The site on the bacterial regulatory protein RecX poses a mixed chemical problem: acidic side chains line a helix right beside aromatic and aliphatic ones. A nanobody must cover the nonpolar surface without stranding those charges away from water.

Target sequence: MKDKFKNPIPELVPDEVYIRLKEQNIIDEKAVRDYLIRKKFRELRSQKISAGDAIDYIREEYPYLQFDTIRKIVYQINKSNFS

Starting nanobody: QVQLQESGGGLVQAGGSLRLSCAVSGSIPNIRRNGWYRQAPGKQREFVASIFKSGPTLYRDSVKGRFTISRDNAKNTVYLQMNSLKPEDTAVYYCNAKMLIDEGSDYYYSYWGQGTQVTVSS

All structures and binding outcomes here are computed predictions, not experimental observations. Numbering runs sequentially along each chain, without an antibody scheme, and residues belong to the binder unless assigned to RecX. Each variant is built on and compared with the reference, the best design so far.

## Variant 1: position 106

Aspartate 106 to histidine changes a CDR3 residue that touches RecX Phe67 and pairs with its Arg71, close to its like-charged Asp68. The variant is predicted to bind about as well, so the reference stays. His106 keeps the aromatic contact and hydrogen-bonds to RecX Asp56 and Arg59, but Arg33 loses its salt bridge to RecX Asp56. Gains and losses may cancel.

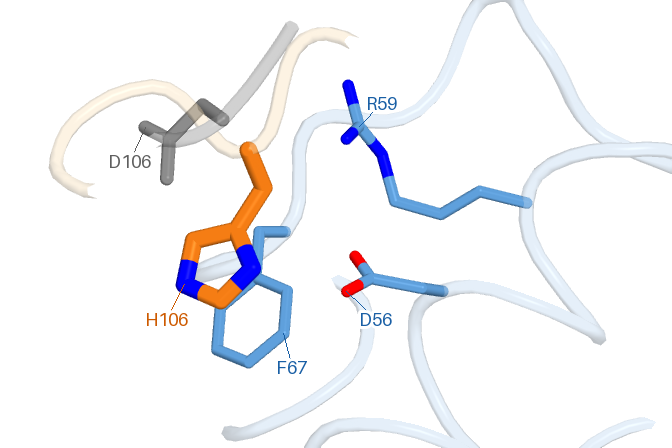
Aspartate 106 (gray, overlaid on the new pose) to histidine (orange), with RecX Asp56, Arg59 and Phe67 (blue). Throughout, dashed lines are the polar contacts of just the one model drawn; the text counts only contacts that most of the models share.

## Variant 2: position 98

Lysine 98 to arginine alters the CDR3 salt bridge to RecX Asp56. With this mutation, predicted binding improves, and the variant becomes the reference. Arg98 keeps the bridge despite lying near RecX Arg59. Its broad guanidinium group may engage the carboxylate better, though no added contact explains the gain.

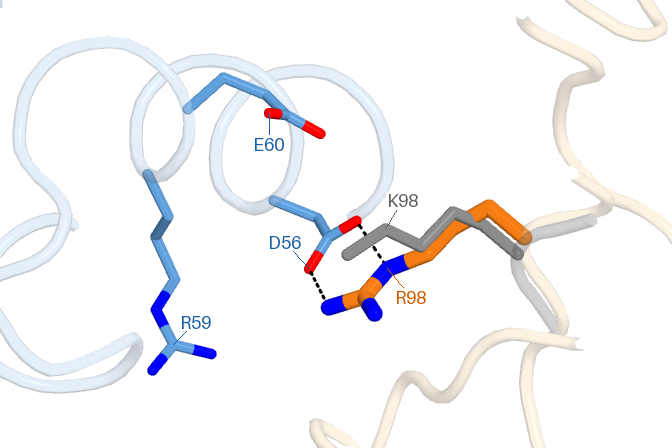
Lysine 98 to arginine, with RecX Asp56, Arg59 and Glu60.

## Variant 3: positions 32, 54, 58 and 98

This variant combines arginine 32 to glutamine, serine 54 to alanine, leucine 58 to proline and arginine 98 to serine. The arginines pair with RecX Asp53 and Asp56, Leu58 rests on RecX Leu44 and Tyr57, and Ser54 grazes RecX Lys48 and Ile49. Modelled binding is far weaker, and no reliable pose emerges. Lost charges and a backbone-constraining proline are all plausible causes.

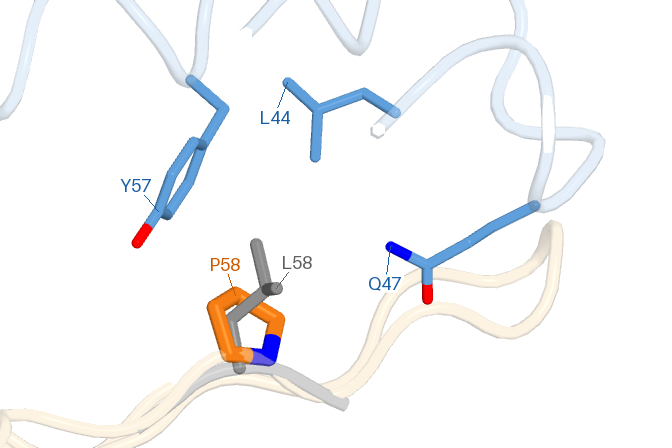
Leucine 58 to proline, overlaid on the reference pose, with RecX Leu44, Gln47 and Tyr57.

## Variant 4: position 58

Leucine 58 to lysine changes only the CDR2 contact with RecX Leu44 and Tyr57. When it enters the reference, predicted binding is greatly weakened. The complex has no dependable geometry, probably because this nonpolar patch cannot repay the cost of burying a charge.

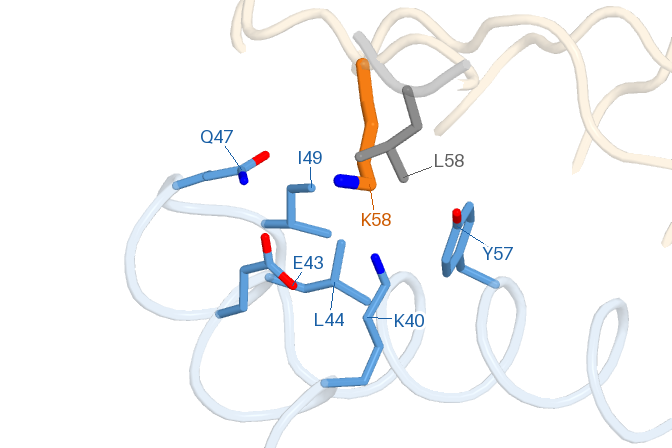
Leucine 58 to lysine, with RecX Lys40, Leu44, Ile49 and Tyr57.

## Variant 5: positions 53, 54, 106 and 107

The mutations are lysine 53 to serine, serine 54 to proline, aspartate 106 to histidine and tyrosine 107 to arginine. Only Asp106 has substantial contacts, with RecX Phe67 and Arg71. Together they appear neutral in the prediction and are not kept. His106 touches RecX Phe67, while Phe52 and Tyr108 lose some packing. The other new residues scarcely reach RecX, which may explain the tolerance.

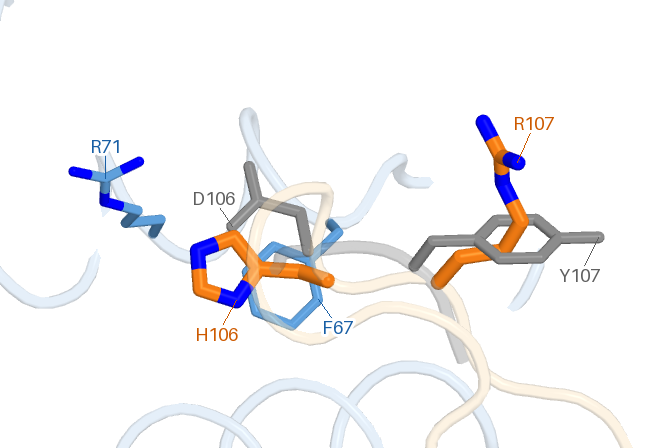
Aspartate 106 to histidine and tyrosine 107 to arginine, with RecX Phe67 and Arg71.

## Variant 6: position 108

Tyrosine 108 to asparagine replaces a CDR3 side chain that lies against RecX Gly52, Asp56 and Phe67 and hydrogen-bonds to RecX Gly52 and Asp53. This variant is predicted to bind worse. Asn108 makes only a hydrogen bond to RecX Asp56, and nearby packing shifts. Asparagine seems too short to replace both ring and hydroxyl.

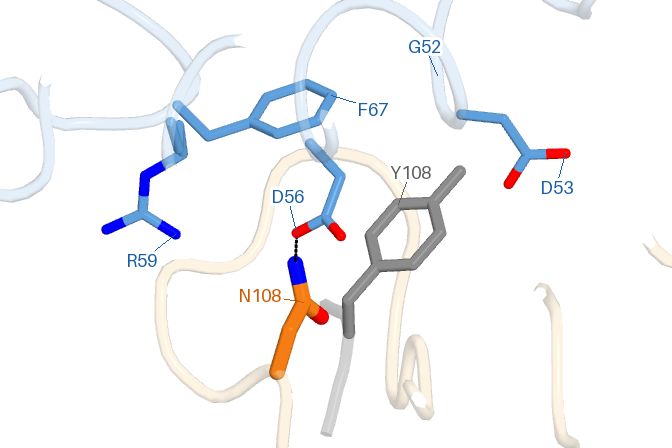
Tyrosine 108 to asparagine, with RecX Gly52, Asp53, Asp56 and Phe67.

## Variant 7: position 56

Proline 56 to glutamine changes a CDR2 residue nestled against RecX Gln47 and Ile49. With this change, binding is expected to suffer. Gln56 keeps both contacts and adds a hydrogen bond to RecX Gln47, so the contacts do not explain the loss. Ordering a flexible side chain may be costly.

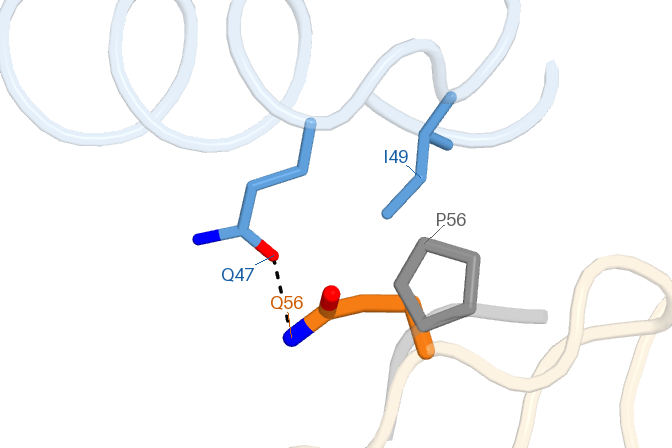
Proline 56 to glutamine, with RecX Gln47 and Ile49.

## Variant 8: positions 32, 33, 54 and 108

Here arginine 32 to threonine accompanies arginine 33 to serine, serine 54 to proline and tyrosine 108 to arginine. The CDR1 arginines pair with RecX Asp53, Asp56 and Glu60, Tyr108 covers the same helix, and Ser54 is peripheral. The variant is computed to bind far less strongly, with no trustworthy placement. Arg108 apparently cannot make up for the lost salt bridges and ring.

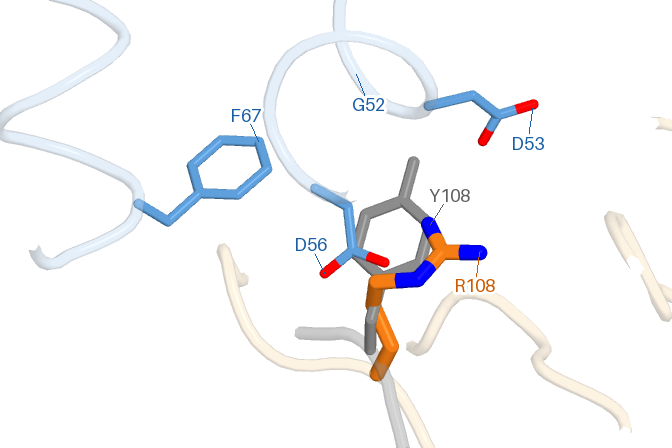
Tyrosine 108 to arginine, overlaid on the reference pose, with RecX Gly52, Asp53, Asp56 and Phe67.

## Variant 9: position 33

Arginine 33 to asparagine replaces a side chain that bridges RecX Asp56 and Glu60 and leans on its Tyr57. Once it is introduced, modelled binding falls sharply and the pose becomes uncertain. A short, neutral amide presumably cannot span or compensate both carboxylates.

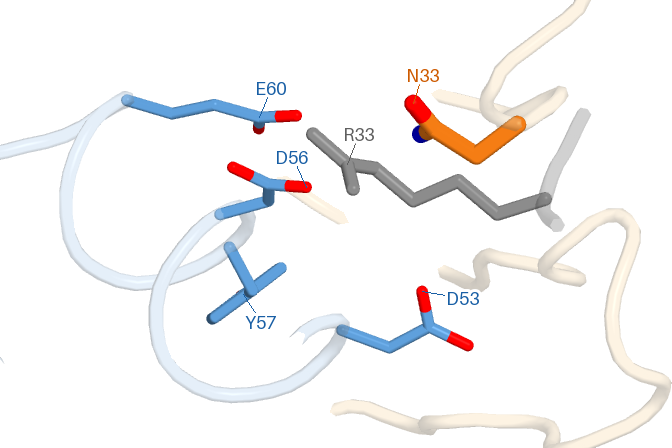
Arginine 33 to asparagine, with RecX Asp53, Asp56, Tyr57 and Glu60.

## Variant 10: positions 33, 58, 106 and 108

This set comprises arginine 33 to valine, leucine 58 to tryptophan, aspartate 106 to leucine and tyrosine 108 to phenylalanine. The original residues contact the acidic RecX helix and its neighbors Leu44, Phe67 and Arg71. Together, the mutations strongly disfavor predicted binding, leaving no credible pose. Added hydrophobicity seems a poor substitute for salt bridges and hydrogen bonds, although individual effects cannot be separated.

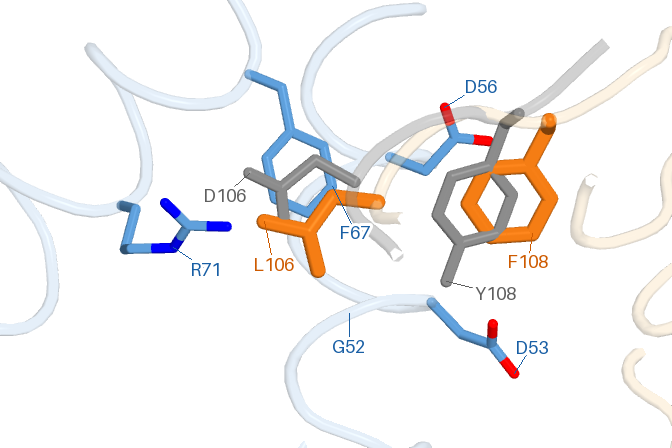
Tyrosine 108 to phenylalanine and aspartate 106 to leucine, overlaid on the reference pose, with RecX Asp53, Phe67 and Arg71.

## Variant 11: positions 33, 54, 56 and 108

Arginine 33 to histidine comes with serine 54 to isoleucine, proline 56 to arginine and tyrosine 108 to serine. Arg33 and Tyr108 meet the acidic helix, while the others lie by RecX Ile49. The prediction is much worse binding. The nanobody sits differently, with Arg56 pairing with RecX Asp53 and Asp56, and His33 and Ser108 reaching RecX Glu61. Losing the original helix contacts probably drives the shift.

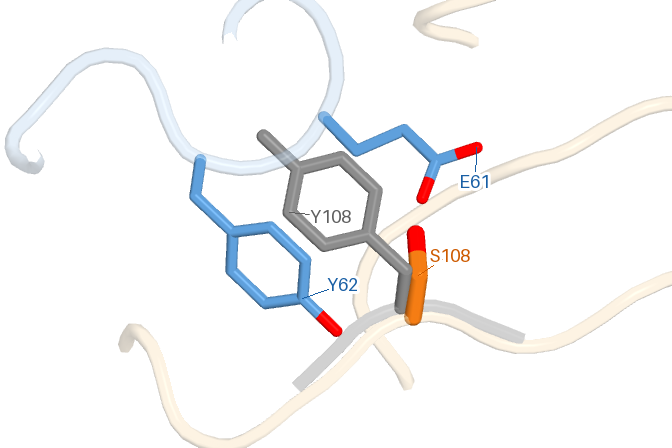
Tyrosine 108 to serine, with the reference overlaid on the new pose beside RecX Glu61 and Tyr62.

## Variant 12: positions 54, 56, 99 and 106

The mutations are serine 54 to valine, proline 56 to alanine, methionine 99 to alanine and aspartate 106 to histidine. Ser54 and Pro56 adjoin RecX Ile49, Met99 has no lasting contact, and Asp106 meets RecX Phe67 and Arg71. With these changes, binding is expected to improve, and all four enter the reference. Val54 and Ala56 both press on RecX Ile49, and His106 stays against RecX Phe67. Better nonpolar cover and less repulsion from RecX Asp68 may contribute, but His106 alone was neutral earlier, and no single mutation can be credited.

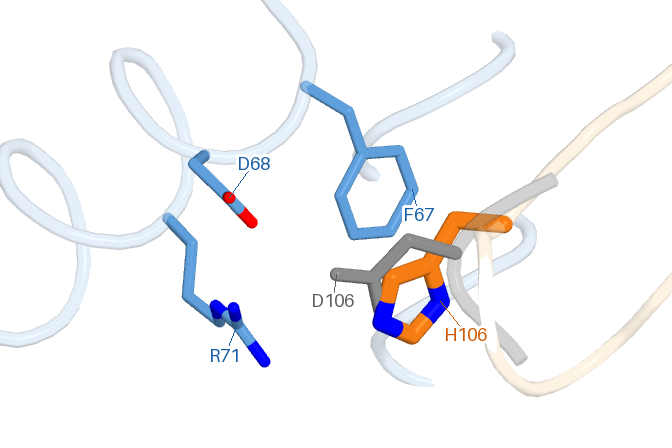
Aspartate 106 to histidine, with RecX Phe67, Asp68 and Arg71.

## Variant 13: positions 29, 57, 98 and 105

This variant carries proline 29 to serine, threonine 57 to isoleucine, arginine 98 to lysine and serine 105 to alanine. Arg98 pairs with RecX Asp56, Thr57 brushes RecX Gln47, and the others lack steady contacts. It is predicted to bind about as strongly, and the reference stands. Contacts are essentially unchanged. Arginine's earlier advantage may depend on context or be offset here.

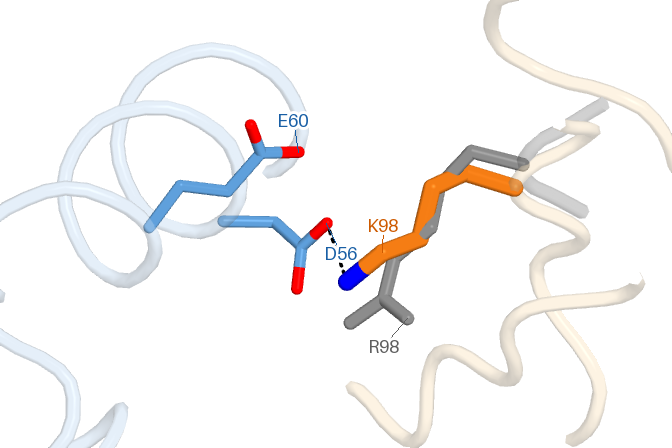
Arginine 98 to lysine, with RecX Asp56 and Glu60.

## Variant 14: positions 57, 58, 98 and 108

Threonine 57 to isoleucine joins leucine 58 to phenylalanine, arginine 98 to glycine and tyrosine 108 to glutamate. Thr57 is marginal, Leu58 covers RecX Leu44 and Tyr57, and the other two contact RecX Asp56. When these are introduced, computed binding drops steeply and no pose is convincing. Removing a cation and adding an anion beside the acidic helix probably hurts, and Phe58 may fit poorly.

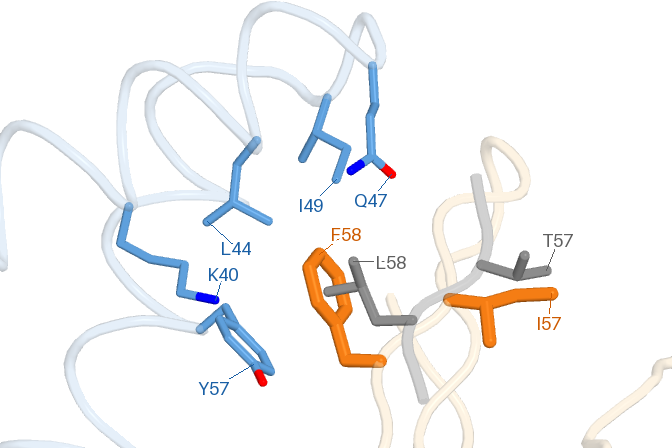
Leucine 58 to phenylalanine and threonine 57 to isoleucine, with RecX Leu44, Gln47 and Tyr57.

## Variant 15: position 32

Arginine 32 to tyrosine replaces a salt-bridge partner of RecX Asp53. On its own, it strongly disfavors modelled binding. The nanobody cannot be placed with confidence, suggesting that a neutral ring cannot stand in for arginine's charge and flexible reach.

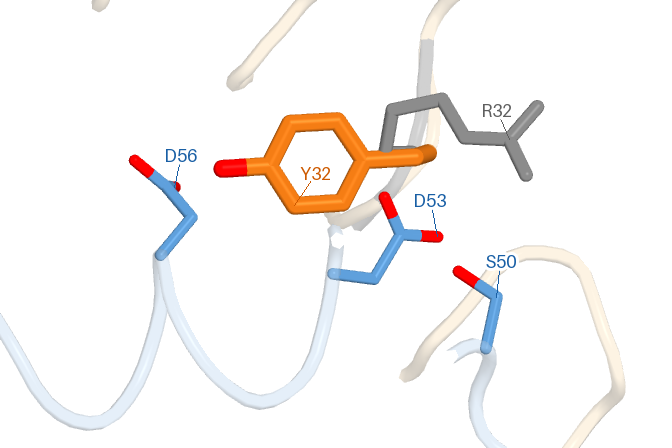
Arginine 32 to tyrosine, overlaid on the reference pose, with RecX Ser50, Asp53 and Asp56.

## Variant 16: positions 50, 54, 98 and 106

The mutations are serine 50 to methionine, valine 54 to tryptophan, arginine 98 to lysine and histidine 106 to tyrosine. Ser50 skims RecX Tyr57, and the others contact RecX Ile49, Asp56 and Phe67, respectively. This variant is predicted to bind worse. Met50 gains packing against RecX Tyr57, and Lys98 and Tyr106 keep their partners, but Trp54 loses RecX Ile49. That loss or the return to lysine could contribute.

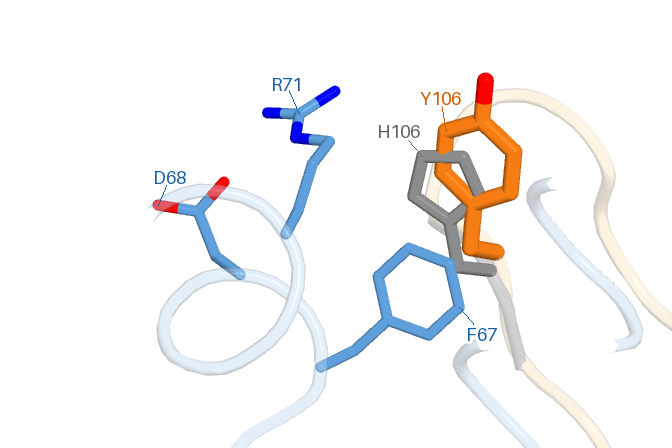
Histidine 106 to tyrosine, with RecX Phe67, Asp68 and Arg71.

## What the predictions favor

The best design is variant 12, predicted to bind far better than the start. It carries Val54, Ala56, Arg98, Ala99 and His106.

Final nanobody: QVQLQESGGGLVQAGGSLRLSCAVSGSIPNIRRNGWYRQAPGKQREFVASIFKVGATLYRDSVKGRFTISRDNAKNTVYLQMNSLKPEDTAVYYCNARALIDEGSHYYYSYWGQGTQVTVSS

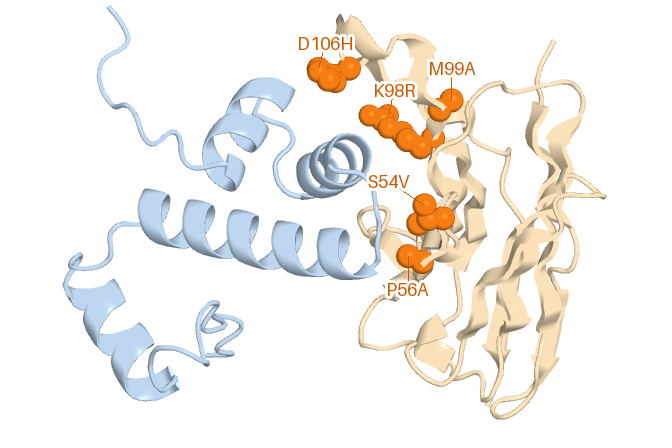
The final complex, with RecX pale blue, the nanobody pale orange and side chains that differ from the start as orange spheres.

The predictions favor long, positive side chains facing RecX Asp53, Asp56 and Glu60: arginine at binder positions 32 and 33, and preferably at 98, where lysine can also serve. Tyr108 adds a ring and hydrogen bonds along that helix. Beside it, Leu58 covers RecX Leu44 and Tyr57, supported by Phe47 and Phe52, which remain untested. Compact nonpolar residues at 54 and 56 appear to suit RecX Ile49, though the evidence comes from combined mutations, and position 106 accepts aspartate or histidine.

The predictions argue against neutral replacements for the CDR1 arginines, lysine at 58, glutamine at 56 and a short polar residue at 108. Combinations that trade the helix's salt bridges for hydrophobic bulk or negative charge are also disfavored.